Researcher: The target is eL31, a protein of the large ribosomal subunit, from the TACK group of archaea. Its sequence, possibly a single domain, is: MKDKGKEKSREVELTIPLKIARRKKPSWKRSEKAVKFLREFVMKNFKGYEVKIAPEVSNYIWSRGNENPPRKIKVTVIPDEEDKTALVKLPESD

The binder is an antibody Fv, starting from: VH: EVQLQQSGAELVRPGALVKLSCKASGFSITYRHMHWVKQRPEQGLEWIGWIRPFDGYTIYDPRFRGKASITADTSSNTAYLQLSSLTSEDAAVYYCATPAEEGGDGMAYWGQGTTLTVSA VL: DIQMTQSPSSLFASLGGKVTITCKASQDVSYWFAWFQHKPGKGPRLLIHYVDRLAPGIPSRFSGSGSGRDYSFSISNLEPEDIATYYCLQDNDTATFGGGTKLEIK

Predicted structure:
């Protein structure tokens, strides 16, 4: 369908403030809670959809260690209206 | 500039139906929840519901089911609130609101409000 | 459904002073908690979201805190422009505003 550039009329980019999940959490749980917050954030925005988080997203959050998740993460959410699923993935470059 | 521009004041008769509008400029409503809020002077703010325009999914406060109907038209970038079977209890200022970003949280941007008067 | 009990319903305060407003939810609410300012003739203004984060352009004399069911909002160094009605909001599944607090000077 596309040769170059990106036509993402059905994709939604979100910037999720993972630092919100850090409050009163033990530091060794920060990445676990960040992934949980990301899921809750997307579930809230796509209520009625089954949220599916691609493993690359979790791996990215954990890649800086258990105690140092990124403060924000940009993701692409791809809703499927027929299946009522919302796939969460990292944004594609290029 | 991001703006929510609401339709003008309405004076309606009891038992009638009214449809209020909220037009967005500076952003697309397609992937944002569009909220409606009722404000009566002595009753404060009451959340009515929201719509997700891309698929039309709506959620309402139970107190407004059967009274309110929220719709959206992505081609005109406009959300609507329809109120049916109007009574004096429906006389209020009605606001639309939306998060600051697509998929964002809460009600960061607000329209100017639409005053609804219901005359006997 | 979640009920929000906001206290007090009205406050009188002095310029330069500090006020604190509380909201209690009927059940635990997570990060989806906000505070709004509302003045007659204008739409509400978001002050605090995610419990304790200032909205863009909001001065740091506004603050929020809380967890579980118990949430607080404070204004320090009160200014005349702070005369308004303030509302808490939980916004998890459905949204619920508190009953409001009218802040008056003197």
């Amino acid at each position: 369908m596309k040769d170059k550039g990106k036509e993402k009329s059905r994709e939604v980019e979100l910037t999720i403030p993972l630092k919100i999940a850090r409050r009163k959490k033990p530091s060794w749980k920060r990445s676990e809670k960040a992934v949980k917050f990301l899921r809750e954030f997307v579930m809230k925005n796509f209520k009625g959809y089954e949220v599916k988080i691609a493993p690359e997203v979790s791996n990215y959050i954990w890649s800086r260690g258990n105690e140092n998740p990124p403060r924000k993460i940009k993701v692409t959410v791809i809703p499927d209206e027929e299946d009522k699923t919302a796939l969460v993935k990292l944004p594609e470059s290029d | 500039e991001v703006q929510l521009q609401q339709s003008g004041a309405e004076l309606v008769r009891p038992g009638a139906l009214v449809k209020l509008s909220c037009k967005a400029s500076g952003f697309s409503i397609t992937y944002r929840h569009m909220h409606w809020v009722k404000q009566r002077p002595e009753q404060g703010l009451e959340w009515i519901g929201w719509i997700r325009p891309f698929d039309g999914y709506t959620i309402y406060d139970p107190r407004f089911r059967g009274k309110a109907s929220i719709t959206a038209d992505t081609s005109s970038n406009t959300a609507y609130l329809q109120l049916s079977s109007l009574t004096s209890e429906d006389a209020a200022v009605y606001y639309c609101a939306t998060p600051a970003e697509e998929g964002g949280d809460g009600m960061a941007y607000w329209g100017q409000g639409t005053t609804l008067t219901v005359s006997a | 459904d979640i009920q929000m009990t906001q206290s007090p319903s009205s406050l009188f305060a002095s310029l330069g002073g500090k006020v604190t407003i509380t909201c209690k939810a009927s059940q635990d609410v997570s990060y989806w908690f906000a505070w709004f300012q509302h003045k007659p003739g204008k739409g509400p203004r978001l002050l605090i979201h995610y419990v304790d984060r200032l909205a863009p352009g909001i001065p740091s004399r506004f603050s929020g805190s809380g967890s579980g069911r118990d949430y607080s909002f404070s204004i320090s160094n009160l200014e005349p422009e702070d005369i308004a009605t303030y509302y808490c909001l939980q916004d998890n599944d459905t949204a619920t505003f508190g009953g409001g607090t009218k802040l008056e000077i003197k």

What is the site like?

Modeller: It mixes hydrophobic and basic residues. The target's helices supply Ile20, Arg23, Phe37, Phe41, Lys44 and Asn45, and a loop adds Phe46, Lys47 and Tyr49. The light chain mainly covers the helices, and the heavy chain the loop. Numbering runs sequentially along each chain. All structures and binding changes here are computed, not measured.

Researcher: What does the swap heavy Tyr57Leu do?

Modeller: It is predicted to weaken binding. Tyrosine lies against target Lys47, whereas the leucine mutant cannot be placed reliably. A flat ring may support the lysine's long side chain better.

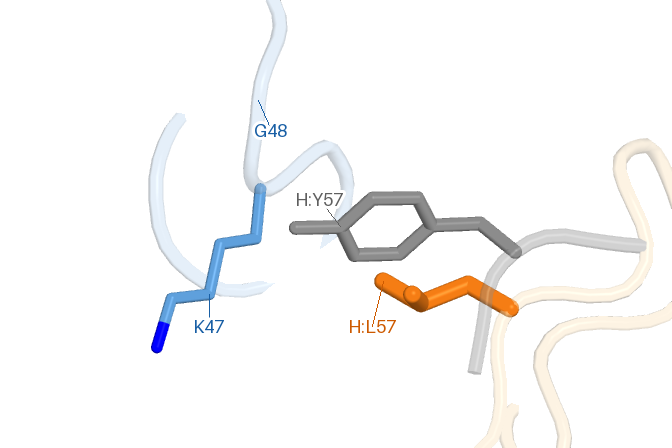
Heavy Tyr57Leu near target Lys47 and Gly48, with the old side chain gray, the new one orange and target residues blue. Only one of the repeated predictions is pictured each time, with dashes for its possible hydrogen bonds; the discussion ignores those that don't recur across predictions.

Researcher: And heavy Asp105Glu + light Asn92Ser?

Modeller: Predicted binding is improved, making this the baseline. Heavy Asp105 has no lasting contact, but glutamate, one carbon longer, reaches target Phe41 and Lys44, forms a salt bridge with that lysine and hydrogen-bonds to Asn45. Light 92 only grazes target Lys44 either way. Extra reach is the likely explanation, though the swaps are not separated.

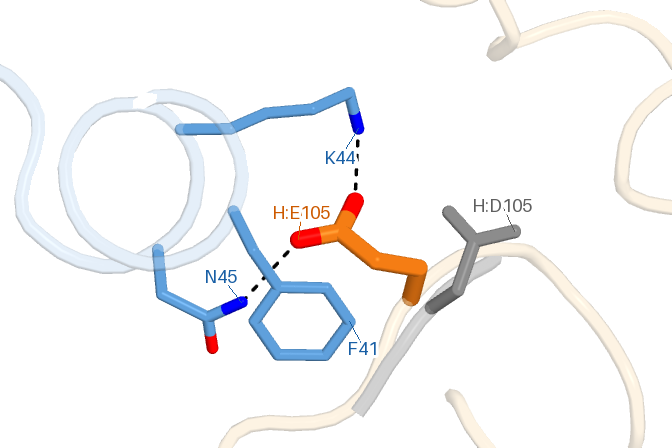
Heavy Asp105Glu with target Phe41, Lys44 and Asn45.

Researcher: What about heavy Arg52Gln, in CDR-H2?

Modeller: This is predicted to strengthen binding and is carried forward. Glutamine keeps arginine's hydrogen bond to the target's Lys47 backbone and rests against Phe46 and Lys47 instead of Tyr49. Heavy Asp55 loses its hydrogen bond to target Tyr49, but removing a positive charge beside a lysine may outweigh that.

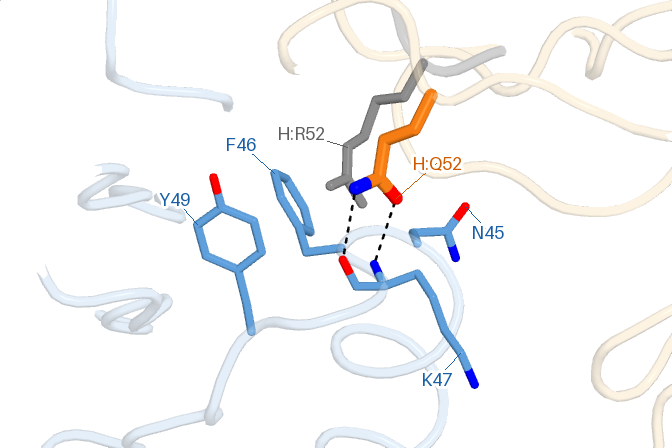
Heavy Arg52Gln with target Asn45, Phe46, Lys47 and Tyr49.

Researcher: How does light Ser92Val fare?

Modeller: Predicted binding is essentially unchanged, so serine stays. Both side chains merely brush target Lys44, probably leaving valine little surface to bury.

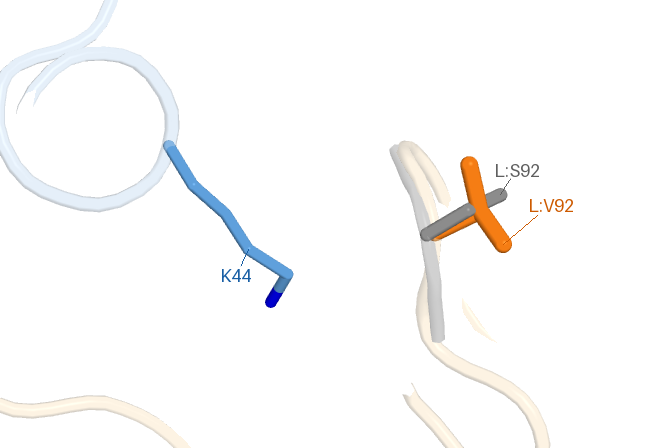
Light Ser92Val beside target Lys44.

Researcher: And heavy Glu105Asp + light Ser30Tyr?

Modeller: Predicted binding is reduced. In the baseline, heavy Glu105 now contacts only target Phe41, and aspartate loses even that. Light Tyr30 finds no stable partner where serine skims target Glu40, and heavy His33 no longer packs against target Asn45. This fits a need for length at heavy 105, although the tyrosine may also contribute.

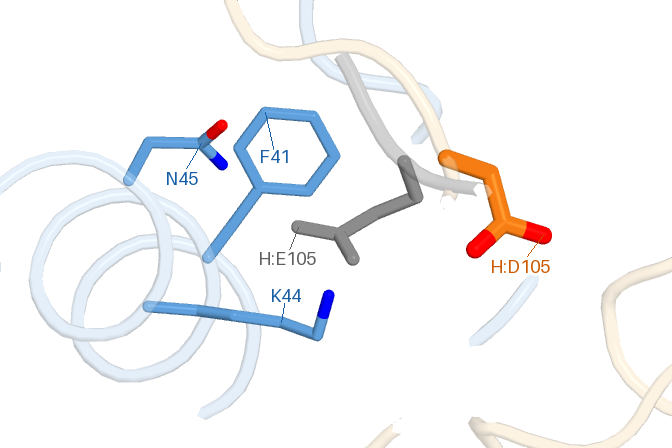
Heavy Glu105Asp with target Phe41, Lys44 and Asn45.

Researcher: What happens with light Asp91Thr, in CDR-L3?

Modeller: The swap is predicted to weaken binding. Its backbone hydrogen bond to target Lys44 survives, but heavy His33 loses its packing on target Asn45, as does light Tyr50 on target Pro17. An acid near the lysine may help seat the antibody, even though this baseline shows no salt bridge there.

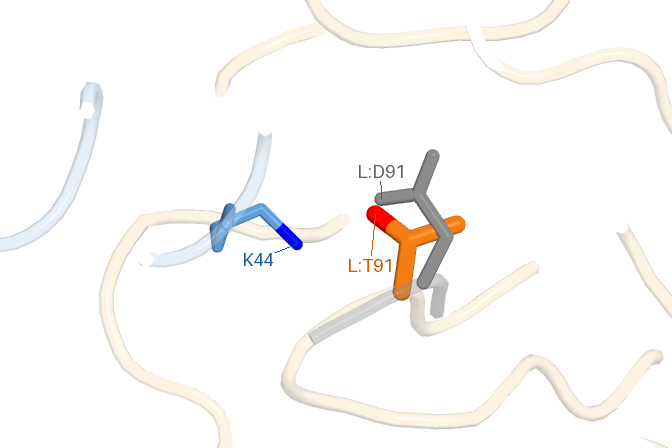
Light Asp91Thr beside target Lys44.

Researcher: What about heavy Gln52Asp + light Tyr31Asp?

Modeller: Predicted binding is greatly reduced, with no dependable pose. In the baseline, heavy Gln52 holds the target's Phe46 and Lys47, while light Tyr31 covers its Ile20 and Phe37. Aspartate may be too short for the first role and too polar for the second, but either swap could be responsible.

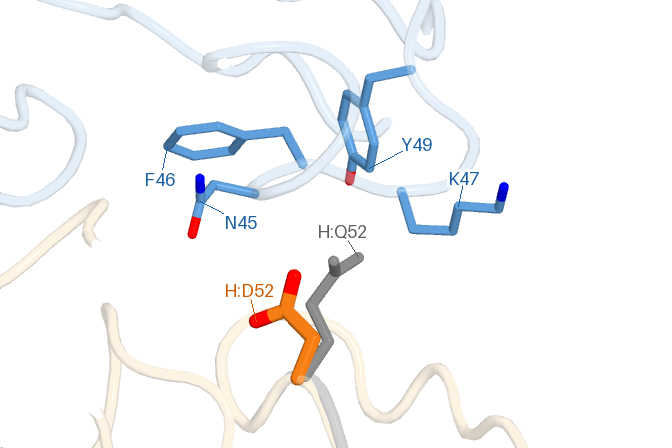
Heavy Gln52Asp, overlaid on the baseline pose, with target Asn45, Phe46, Lys47 and Tyr49.

Researcher: And heavy Phe54Ser?

Modeller: This one is predicted to weaken binding sharply. Phenylalanine nestles against target Phe46 and Tyr49, and with serine the placement becomes uncertain. A small polar side chain presumably cannot replace that aromatic packing.

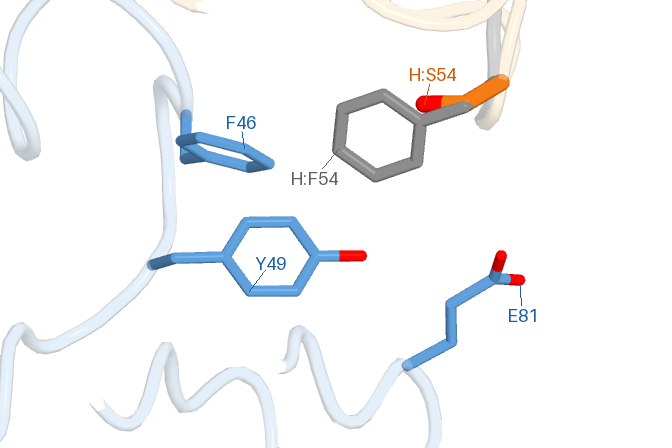
Heavy Phe54Ser, overlaid on the baseline pose, with target Phe46, Tyr49 and Glu81.

Researcher: How about heavy Gln52Leu + light Val51Ala + light Ser92Asp?

Modeller: Predicted binding is much reduced, and no convincing pose emerges. Leucine lacks the amide with which heavy Gln52 can bond to the target's Lys47 backbone. Light Val51 and Ser92 only graze target Arg23 and Lys44, respectively, so I suspect the leucine, without being able to isolate it.

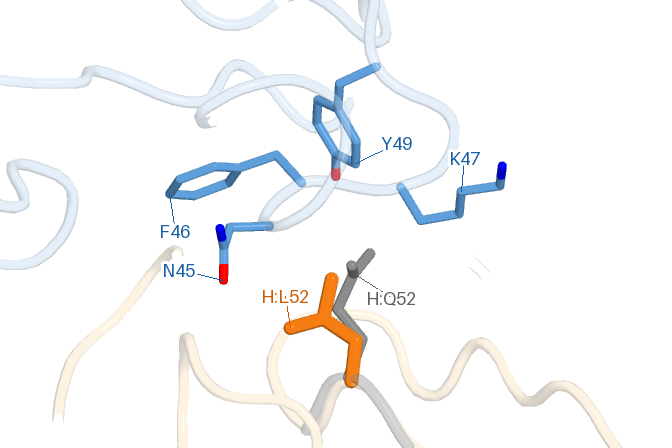
Heavy Gln52Leu, overlaid on the baseline pose, with target Asn45, Phe46, Lys47 and Tyr49.

Researcher: What does light Tyr50Lys do, in CDR-L2?

Modeller: It is predicted to weaken binding considerably. Tyrosine covers target Pro17 and Ile20 and makes a backbone hydrogen bond with Arg23, while lysine hardly reaches Pro17 or Arg23. Heavy His33 and Ile59 also lose their packing against target Asn45 and Lys47. Trading a ring for a positive charge near an arginine plausibly loosens the whole interface.

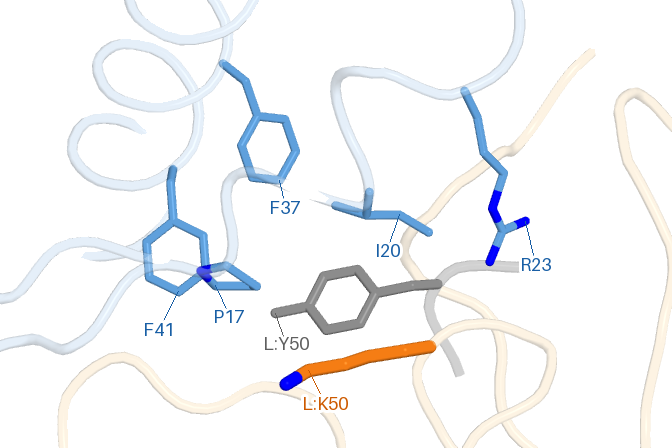
Light Tyr50Lys with target Pro17, Ile20, Arg23, Phe37 and Phe41.

Researcher: And light Tyr50Arg + light Asp91Trp?

Modeller: Again predicted binding is greatly reduced, this time without a trustworthy pose. Arginine puts a positive charge in place of the ring covering target Pro17 and Ile20, and tryptophan replaces the acid near target Lys44 with bulk. Both positions are sensitive to single swaps, so both may contribute.

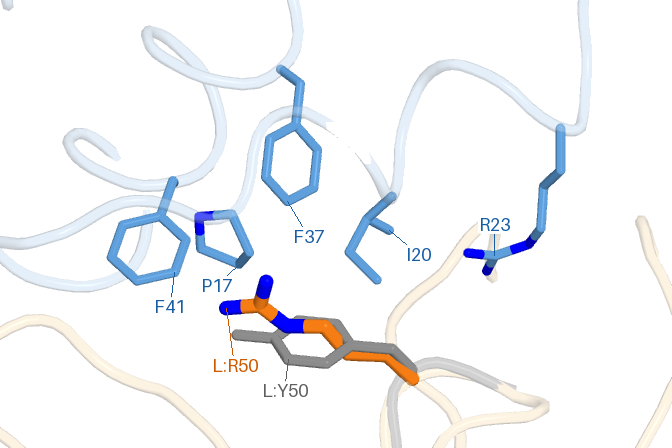
Light Tyr50Arg, overlaid on the baseline pose, with target Pro17, Ile20, Arg23, Phe37 and Phe41.

Researcher: What about heavy Gln52Trp + light Val51Tyr?

Modeller: The pair is predicted to weaken binding severely, leaving the pose unresolved. Large rings replace the glutamine fitted against target Phe46 and Lys47 and the valine at the edge of target Arg23. Crowding at either spot is possible, but no contacts confirm it.

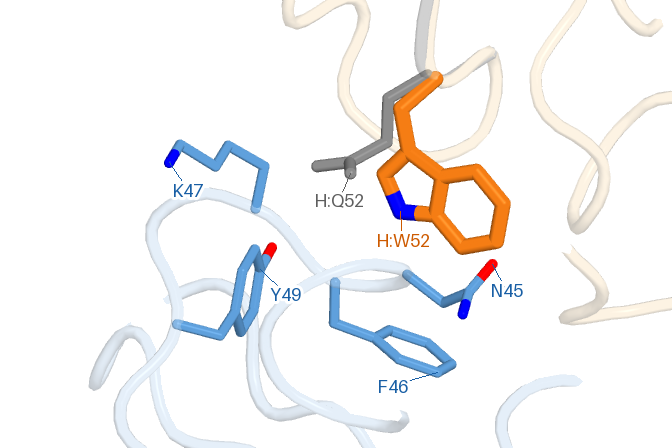
Heavy Gln52Trp, overlaid on the baseline pose, with target Asn45, Phe46, Lys47 and Tyr49.

Researcher: And heavy Tyr57Val + light Tyr31Phe?

Modeller: Predicted binding is markedly reduced. The pose shifts, and neither new residue holds a stable contact where the tyrosines meet target Lys47 on the heavy side and Ile20 and Phe37 on the light. Heavy His33's packing on target Asn45 goes too. Valine echoes the earlier leucine result, so the missing hydroxyl at light 31 need not be the cause.

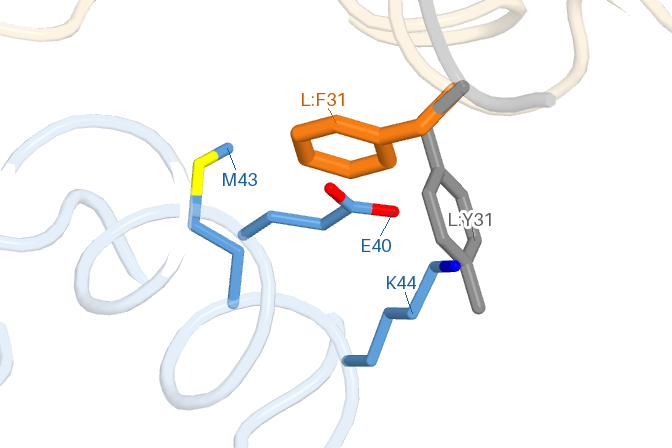
Light Tyr31Phe with target Glu40, Met43 and Lys44, the baseline binder overlaid on the mutant's pose.

Researcher: How does heavy Tyr57Arg fare?

Modeller: It is predicted to weaken binding by a wide margin. The antibody adopts a different pose, with arginine against target Trp28 and salt-bridged to Glu67, away from Lys47. Losing the ring, perhaps compounded by repulsion from that lysine, may be why. A new salt bridge need not mean a better interface.

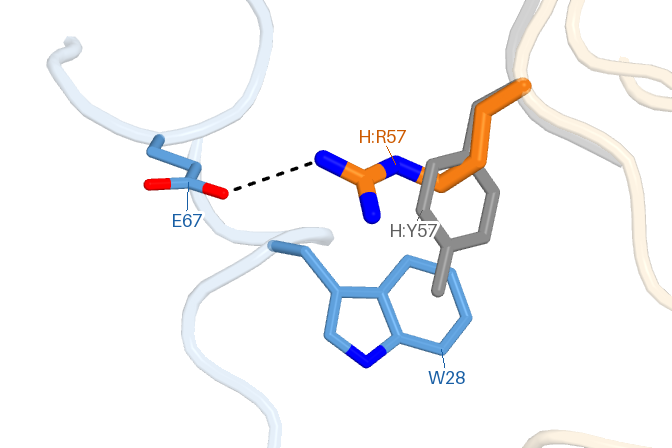
Heavy Tyr57Arg with target Trp28 and Glu67, the baseline binder overlaid on the mutant's pose.

Researcher: What about heavy Phe54Trp + heavy Glu102Ser + light Asp93Glu?

Modeller: Predicted binding is improved, and this becomes the baseline. Heavy Trp54 keeps the packing on target Phe46 and Tyr49, extends to Glu81 and hydrogen-bonds to Tyr49. Light Glu93 retains the salt bridge to target Lys47 and now lies along it. Heavy 102 stays peripheral, skimming target Val12 and Leu14, and now Glu13. Heavy Asp55 also gains a salt bridge to target Lys84, and heavy Gly104 a backbone hydrogen bond to target Asn45. Larger side chains of similar chemistry at heavy 54 and light 93 probably help, but no swap can take sole credit.

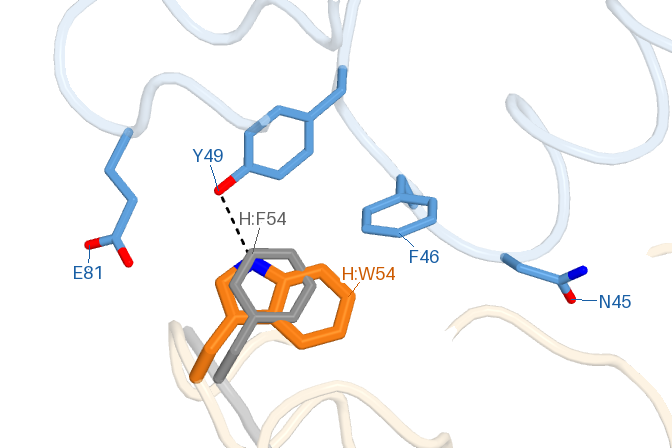
Heavy Phe54Trp with target Asn45, Phe46, Tyr49 and Glu81.

Researcher: Which design is best overall?

Modeller: That last mutant, with a confidently modelled interface and predicted binding far better than at the start. It carries heavy Arg52Gln + Phe54Trp + Glu102Ser + Asp105Glu and light Asn92Ser + Asp93Glu: VH: EVQLQQSGAELVRPGALVKLSCKASGFSITYRHMHWVKQRPEQGLEWIGWIQPWDGYTIYDPRFRGKASITADTSSNTAYLQLSSLTSEDAAVYYCATPAESGGEGMAYWGQGTTLTVSA VL: DIQMTQSPSSLFASLGGKVTITCKASQDVSYWFAWFQHKPGKGPRLLIHYVDRLAPGIPSRFSGSGSGRDYSFSISNLEPEDIATYYCLQDSETATFGGGTKLEIK

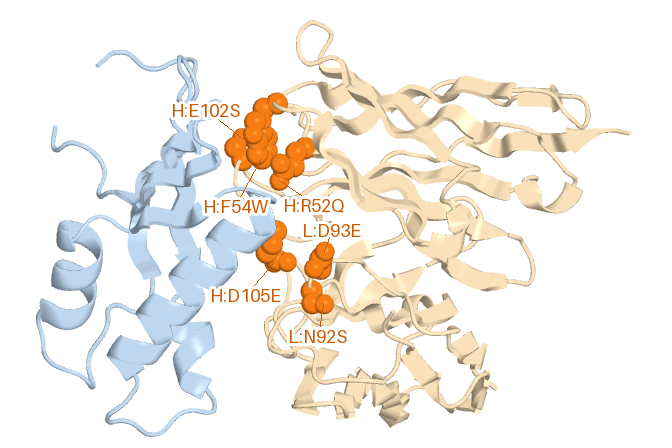
The final complex, target pale blue and binder pale orange, with side chains that differ from the start as orange spheres.

Researcher: So what does this target want from a binder?

Modeller: The predictions favor aromatic rings at heavy 54 against target Phe46 and Tyr49, heavy 57 against target Lys47, and light 50 over target Pro17 and Ile20. Light Tyr31 and Trp32 cover the target's Phe37 patch, though neither is varied alone.

They also favor neutral, hydrogen-bonding glutamine at heavy 52, an acid at light 91 near target Lys44 and, on evidence from combined swaps, glutamates at heavy 105 and light 93 that reach target Phe41 and Lys47. Light 92 accepts serine or valine. Avoid shrinking the rings, adding positive charge near the target's lysines and arginines, or putting hydrophobic or acidic residues at heavy 52, although that last caution rests only on combined swaps.